Antibody replacements against a YrhB family protein

Target, a YrhB family protein from Comamonadaceae (possibly one domain of it): MIDYIEALRIAENYVQHLAEVANDDFQIILEDTKEVEKGWLFFFNTSEFIKSGNQLYALAGNGPFLVRRNADVCQLPSSPDWKEVLDIID

Starting antibody Fv, with each chain numbered sequentially: VH: QVQLVQSGAEVKKPGASVKVSCRASGYTFTEYLIHWVRQAPGQGLEWMGWSFSYNGETNYTQKFQGRVTLTTDTSINTAYMELSRLRPDDTAVYYCARLHTIRREDDDDDPWGQGTLVTVSS VL: QSVLTQPPSASGSPGQSVTISCTGTSNDIGGSDDVSWYQHHPGKAPKLMIYEVSKRPSGVPDRFSGSKSGNTASLTVSGLQAEDEADYYCNSPIYPQHRVFGGGTKLTVL

The two are predicted to dock like this:
């Protein structure tokens, strides 16, 4: 079973990969991180939006992702809300 | 027990800089953000920003952009807040605090440092 | 000033209940499950009284309770005691990256 720091490392690598595919610069919104029964839920956006709050740089459709305690990564959809999604996934 | 112990009071002239330290103990320093909050005389609490010792990431309110530097030294579990180009209205008590981070089952408190009075006057 | 609006003062007699409001927007109170309340006695560090809108830390009496509806969070202090006289601040994340304190409410026990 992994701990939070190990989950964060996995999450950073995952977000870095998403950023490379999108040819953009993404960051985890650390203050939004949630520990849930199934693991840790991470939220992200562009580095520019996080820095400036400028909506022109905000992503649409960027659902959060879950890092499970076994280190597995599960991308969640942006809709429905993550609370509903967590109730129905393993 | 979790403790945050800050450096002592400072008296500065306008235009100078101040660096306040916050030494953490009783928990794993790299797992939590350290927030900085100030209170000017007769005013409320004002959030300034945070630092994350795990990776050196920082975040500031726009008000302090260009004047505040938040750093950490993981070898001594210490966070620092440096404020430059000081003005008389920067006179305040400055607090470090471990606010709203990942909460574990037994982690239902937000520990604060004792505060550091910084006085800026001619 | 602060984007979170609190009344500047509130008062009640011993044994009564007082509710302190904290009104913001959908980018802070309305969009957040992490609303907190801090009690601040002059000369001491602030003390966490409520976290995650309505949860109490260990050692905080159950006469302190929190709630929110829409963009307004509320702290209710029932069974007022003299020691409850203090400044009270709400705190919320502001999407995406900041936090903000309310302007503070001075609670007086008459």
């Amino acid at each position: 079973m992994i701990d939070y720091i190990e989950a964060l490392r996995i999450a950073e690598n995952y977000v870095q990969h998403l950023a490379e595919v999108a040819n953009d610069d993404f960051q985890i919104i650390l203050e939004d991180t949630k520990e849930v029964e199934k693991g840790w839920l991470f939220f992200f956006n562009t580095s520019e939006f996080i820095k400036s709050g400028n909506q022109l740089y905000a992503l649409a459709g960027n659902g959060p992702f879950l890092v499970r305690r076994n280190a597995d990564v599960c991308q969640l959809p942006s809709s429905p809300d993550w609370k509903e999604v967590l109730d129905i996934i393993d | 027990q979790v403790q945050l112990v800050q450096s002592g009071a400072e008296v500065k002239k306008p235009g100078a800089s101040v660096k306040v330290s916050c030494r953490a103990s009783g928990y794993t320093f790299t797992e939590y953000l350290i927030h900085w909050v100030r209170q000017a005389p007769g005013q409320g609490l004002e959030w300034m920003g945070w630092s994350f010792s795990y990776n050196g990431e920082t975040n500031y309110t726009q008000k302090f952009q260009g004047r505040v530097t938040l750093t950490t030294d993981t070898s001594i579990n210490t966070a620092y807040m440096e404020l430059s180009r000081l003005r008389p209205d920067d006179t305040a008590v400055y607090y470090c605090a471990r606010l709203h981070t990942i909460r574990r089952e037994d982690d239902d408190d937000d520990p604060w440092g004792q505060g550091t009075l910084v006085t800026v006057s001619s | 000033q602060s984007v979170l609006t609190q009344p500047p003062s509130a008062s009640g007699s011993p044994g009564q209940s007082v509710t302190i409001s904290c009104t913001g927007t959908s980018n802070d109170i309305g969009g957040s499950d992490d609303v907190s309340w801090y009690q601040h006695h002059p000369g001491k560090a602030p003390k966490l009284m409520i976290y995650e809108v309505s949860k109490r830390p260990s050692g905080v009496p159950d006469r302190f309770s929190g709630s929110k509806s829409g963009n307004t969070a509320s702290l209710t202090v029932s069974g007022l005691q003299a020691e409850d006289e203090a400044d009270y601040y709400c705190n919320s994340p502001i999407y995406p990256q900041h936090r903000v304190f309310g302007g503070g409410t001075k609670l007086t026990v008459l």

The starting heavy chain meets the target's helical Tyr4, Ile5, Leu8, Leu30 and Glu31 and a loop spanning Thr33 to Glu35. The light chain reaches target Glu31, Asn45, Phe49, Ile50 and Lys83. All structures and binding effects here are model predictions, and experiments might disagree. Each variant is compared with the incumbent, the best design so far.

1. Does heavy-chain Y54F with light-chain R99Y strengthen, weaken or preserve binding? Result: Weakens it greatly, by this estimate. In the incumbent, Tyr54 in CDR-H2 rests on target Ile5 and Leu8, while Arg99 in CDR-L3 forms a salt bridge with target Glu31. The variant has no reliable pose. Phenylalanine keeps the ring, so the lost charge pair is the likelier cause, though neither replacement is isolated.

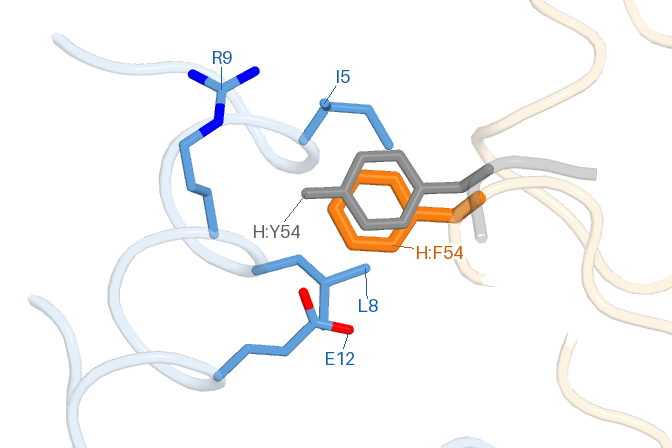
Heavy-chain Y54F laid onto the incumbent's pose, with the old side chain gray, the new one orange, and target Ile5, Leu8, Arg9 and Glu12 blue. Throughout, dashed lines are the polar contacts of just the one model drawn; the discussion ignores those that don't recur across predictions.

2. Is heavy-chain E31F worth making? Result: Not for binding; little change is expected. This CDR-H1 glutamate touches target Ile5 and sits near the like-charged Asp3. Phenylalanine removes that charge and lies against target Tyr4 and Ile5. The contacts look favorable and do not explain the absence of a gain. Glu31 stays.

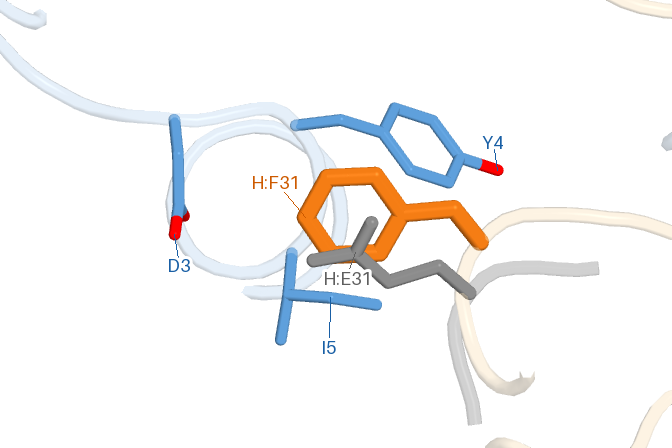
Heavy-chain E31F beside target Asp3, Tyr4 and Ile5.

3. Should heavy-chain L33Y with light-chain Y95L leave binding intact, or change it? Result: Change it, much for the worse, as predicted. Leu33 in CDR-H1 lies against target Glu31, and Tyr95 in CDR-L3 hydrogen-bonds to target Asn45 and touches Phe49. No dependable pose emerges. Crowding at 33 or the lost tyrosine contacts could be responsible.

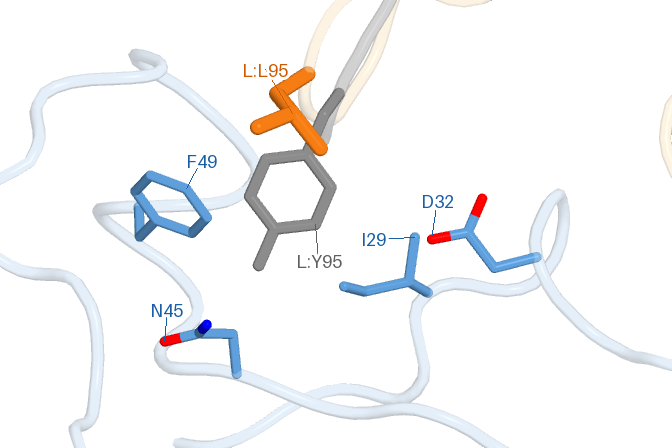
Light-chain Y95L with target Ile29, Asp32, Asn45 and Phe49.

4. What is the best estimate for heavy-chain H35N with Y54N? Result: Much weaker predicted binding. His35 in CDR-H1 only grazes target Glu31, whereas Tyr54 covers Ile5 and Leu8. The variant cannot be placed confidently. Small, polar asparagine is plausibly a poor cover for those hydrophobic residues, but His35 may also support the antibody's own structure.

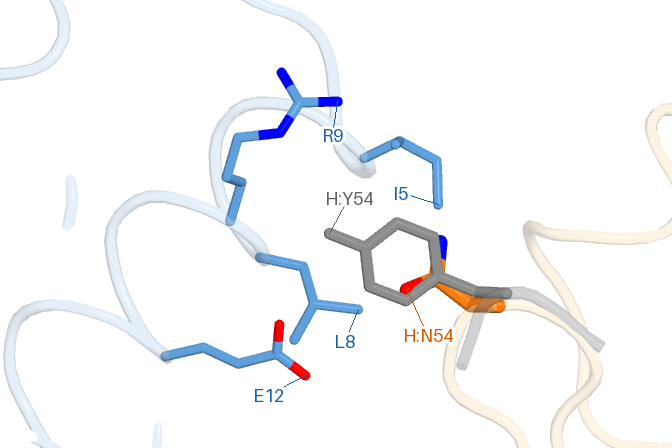
Heavy-chain Y54N laid onto the incumbent's pose near target Ile5, Leu8, Arg9 and Glu12.

5. Is light-chain Y95G worthwhile? Result: Not for binding, which is predicted to stay about the same. Glycine gives up the hydrogen bond to target Asn45 and the packing on Phe49, making no consistent contact. Tyr95 is retained but appears dispensable, which shifts suspicion in variant 3 toward heavy-chain L33Y.

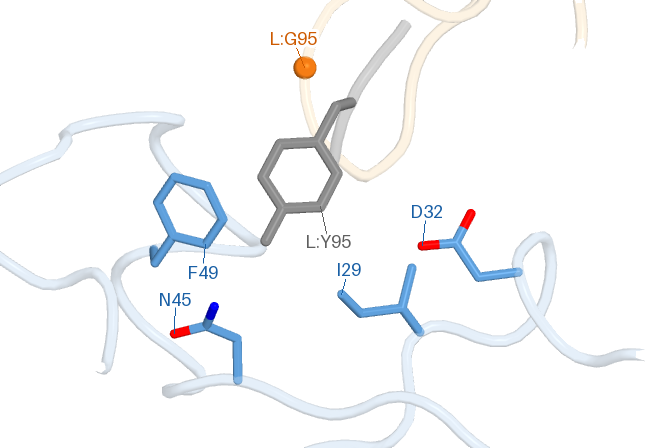
Light-chain Y95G with target Ile29, Asp32, Asn45 and Phe49.

6. Would heavy-chain W50I with Y54P leave binding intact? Result: No, a large loss is predicted. Trp50 in CDR-H2 spans target Leu30 and Glu31, and Tyr54 covers Ile5 and Leu8. The variant finds no convincing pose. Losing two broad rings probably strips away packing, and proline may distort the loop; their shares are unknown.

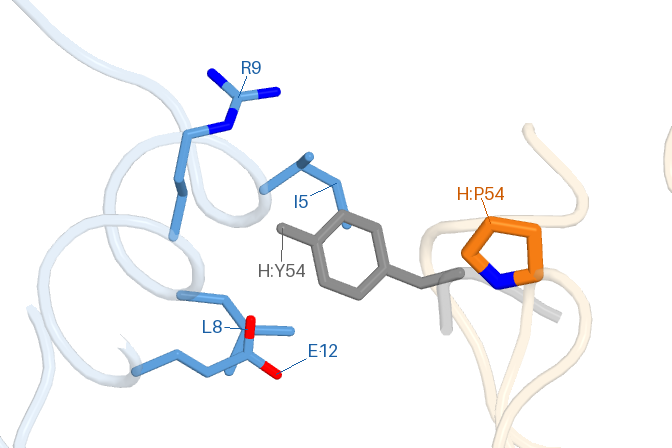
Heavy-chain Y54P laid onto the incumbent's pose near target Ile5, Leu8, Arg9 and Glu12.

7. Does heavy-chain N55L strengthen, weaken or preserve binding? Result: Strengthens it, by this estimate. Asn55 in CDR-H2 hydrogen-bonds to target Glu12; leucine instead packs against Glu12 and Leu30. Extending the hydrophobic contact seems to outweigh both the lost bond and the new proximity of heavy-chain Glu57 to the like-charged target Glu12. This variant becomes the incumbent.

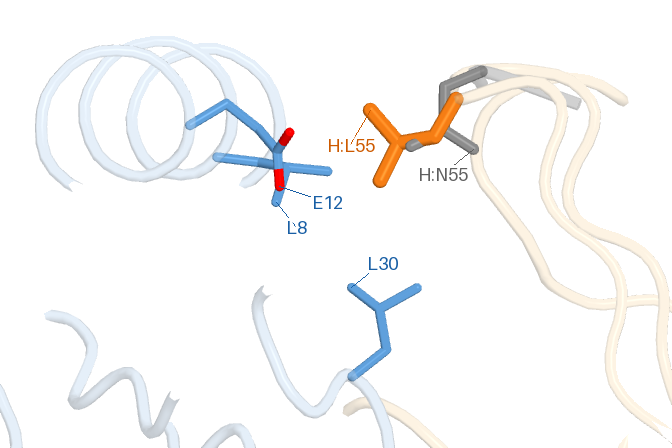
Heavy-chain N55L among target Leu8, Glu12 and Leu30.

8. Is heavy-chain I102L with R104F worth making? Result: Probably, yes; a large gain in binding is predicted. In CDR-H3, Ile102 touches target Tyr4, while Arg104 only brushes Tyr4 and Glu35. Now Phe104 takes over Tyr4, and Leu102 lies against target Lys34 and forms a backbone-to-backbone hydrogen bond with Glu35. Heavy-chain Arg103 gains bonds to the backbones of target Leu30 and Thr33. The loop apparently seats more snugly, though neither replacement can be credited alone. Both are carried forward.

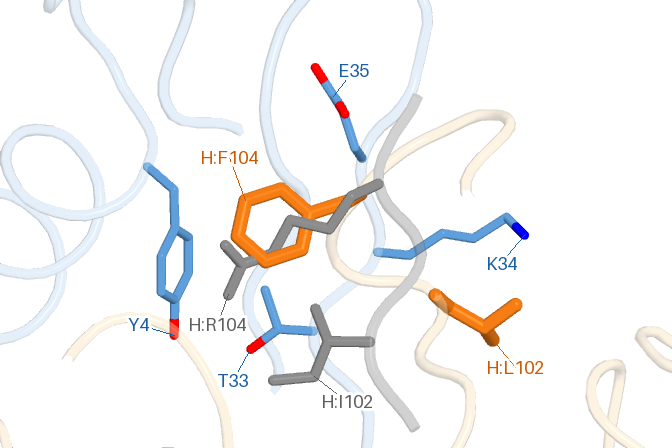
Heavy-chain I102L and R104F, with the old binder laid onto the new pose, beside target Tyr4, Thr33, Lys34 and Glu35.

9. Should heavy-chain R103L with light-chain P96Y leave binding intact, or change it? Result: Change it, with a steep predicted decline. Arg103 packs on target Tyr4 and Thr33, and its side chain hydrogen-bonds to Tyr4 and the Leu30 backbone. Pro96 in CDR-L3 nestles against target Phe49 and Ile50. No trustworthy pose remains. Leucine cannot make those side-chain bonds, and tyrosine may disrupt a turn shaped by proline; either could matter.

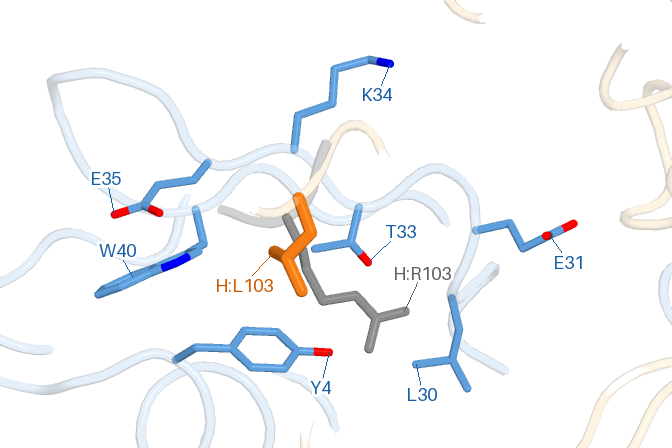
Heavy-chain R103L with target Tyr4, Leu30, Glu31, Thr33, Lys34, Glu35 and Trp40.

10. How does binding fare with heavy-chain L33W and L102F? Result: It weakens greatly, by this estimate. The leucines lie against target Glu31 and Lys34, respectively, and with rings in their place the pose is uncertain. Both failed variants at heavy-chain 33 introduce an aromatic, suggesting limited room, but each includes a second replacement.

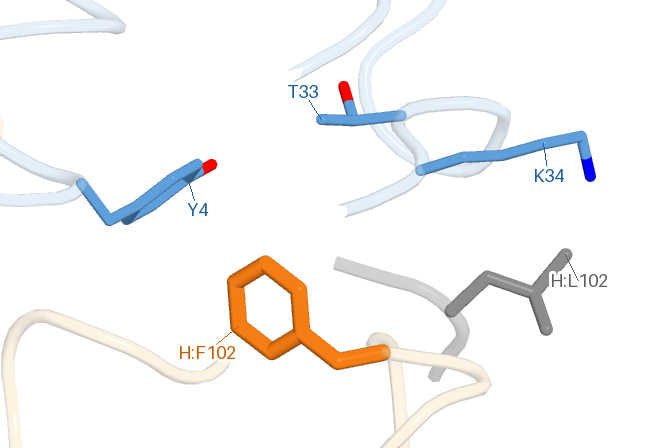
Heavy-chain L102F near target Tyr4, Thr33 and Lys34.

11. Is heavy-chain R103W with E105M worthwhile? Result: Probably, yes; binding is predicted to improve. Trp103 loses arginine's hydrogen bonds to target Tyr4 and Thr33, but still packs on both, adds packing on Leu30 and keeps the bond to its backbone. The indole offers a hydrogen-bond donor, which leucine lacks. Further along CDR-H3, Glu105 sits against the like-charged target Glu35. Met105 keeps the backbone bond there, removes the repulsion and extends over target Val36 and Glu37. Either replacement may contribute, and both enter the incumbent.

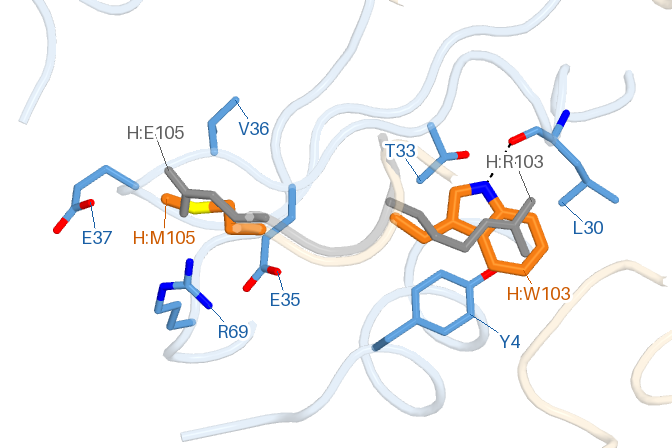
Heavy-chain R103W and E105M with target Tyr4, Leu30, Thr33, Glu35, Val36, Glu37 and Arg69.

12. Would heavy-chain Y54F with light-chain Q97F leave binding intact? Result: No, it is expected to weaken. Tyr54 by now hydrogen-bonds to target Arg9, and Gln97 in CDR-L3 to the backbone of target Ile50. The phenylalanines preserve the packing but lose both bonds, a plausible cause of the decline. That a pose survives Y54F here casts further suspicion on light-chain R99Y in variant 1, although the backgrounds differ.

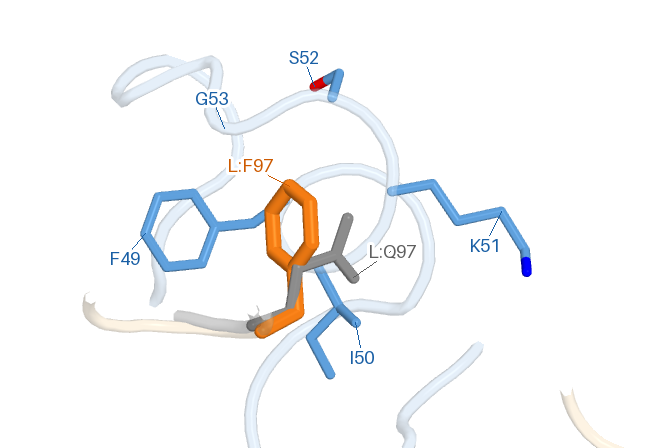
Light-chain Q97F beside target Phe49, Ile50, Lys51, Ser52 and Gly53.

13. Does light-chain D33F strengthen, weaken or preserve binding? Result: Weakens it, by this estimate. Asp33 in CDR-L1 forms a salt bridge with target Lys83. Phenylalanine instead leans on Trp82 and Lys83, and light-chain Gln97 loses its bond to target Ile50. The added packing apparently fails to repay these polar losses, so Asp33 stays.

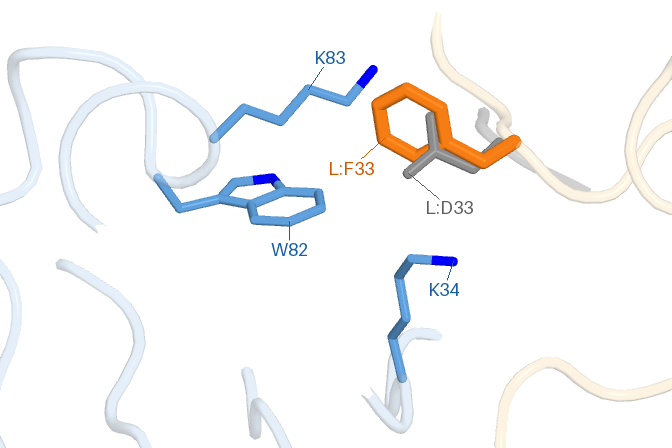
Light-chain D33F with target Lys34, Trp82 and Lys83.

14. Is heavy-chain F52M with M105E worth making? Result: Probably not; binding is predicted to fall. Phe52 in CDR-H2 bridges target Leu8 and Leu30, whereas methionine reaches only Leu30. Restoring Glu105 brings back the like charge beside target Glu35 and gives up Val36 and Glu37. The hydrogen bonds from heavy-chain Tyr54 and light-chain Gln97 also disappear. Both replacements may cost something.

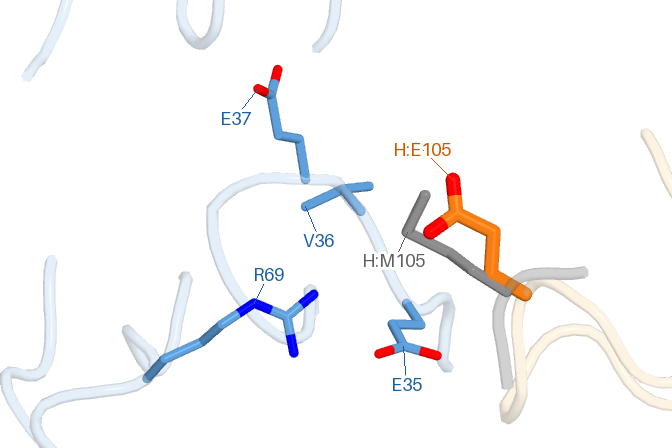
Heavy-chain M105E beside target Glu35, Val36, Glu37 and Arg69.

15. Should heavy-chain F52V with light-chain P96L leave binding intact, or change it? Result: Change it, much for the worse, as modelled. The variant has no credible pose. Valine is probably too short to replace Phe52 across target Leu8 and Leu30, and leucine may unsettle the loop where Pro96 meets target Phe49 and Ile50. The effects cannot be separated.

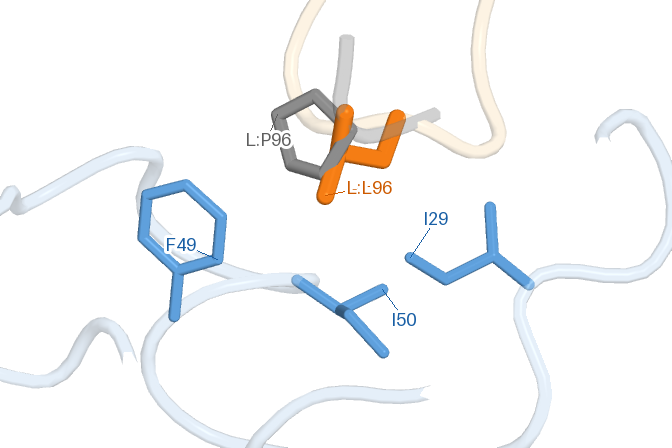
Light-chain P96L near target Ile29, Phe49 and Ile50.

The best design overall is variant 11, carrying heavy-chain N55L, I102L, R103W, R104F and E105M. Its interface is confidently modelled, and it is predicted to bind far better than the start.

Final sequence: VH: QVQLVQSGAEVKKPGASVKVSCRASGYTFTEYLIHWVRQAPGQGLEWMGWSFSYLGETNYTQKFQGRVTLTTDTSINTAYMELSRLRPDDTAVYYCARLHTLWFMDDDDDPWGQGTLVTVSS VL: QSVLTQPPSASGSPGQSVTISCTGTSNDIGGSDDVSWYQHHPGKAPKLMIYEVSKRPSGVPDRFSGSKSGNTASLTVSGLQAEDEADYYCNSPIYPQHRVFGGGTKLTVL

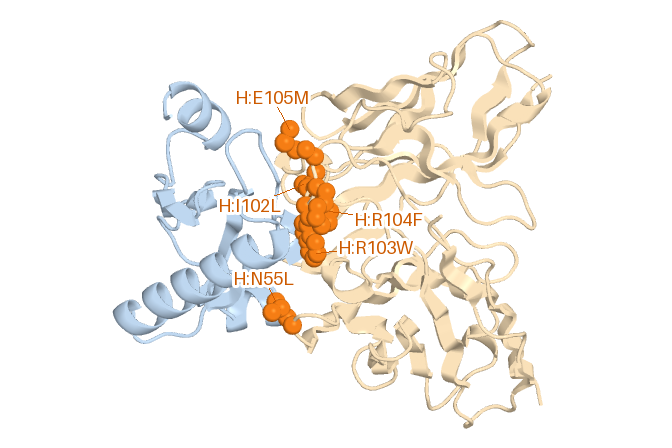
The final complex, with the target pale blue, the binder pale orange and side chains that differ from the start as orange spheres.

For this target, the predictions favor broad hydrophobic cover over Tyr4, Ile5, Leu8 and Leu30. Heavy-chain Trp50, Phe52, Tyr54, Trp103 and Phe104 supply rings, and leucine suits position 55. Along the target's Lys34 to Glu37 loop, they favor backbone hydrogen bonds and uncharged side chains, as heavy-chain Leu102 and Met105 provide.

They also favor keeping particular polar partners: light-chain Asp33 for target Lys83, light-chain Arg99 for target Glu31, and side-chain hydrogen bonds from heavy-chain 54 and 103 and light-chain 97. Heavy-chain 31 and light-chain 95 each tolerate the one replacement tested alone.

Avoid trading the light-chain Asp33 salt bridge for a ring. On the less certain evidence of paired replacements, also avoid an acid at heavy-chain 105, bulky aromatics at heavy-chain 33 and 102, smaller side chains at heavy-chain 50, 52 and 54, and the loss of light-chain Pro96.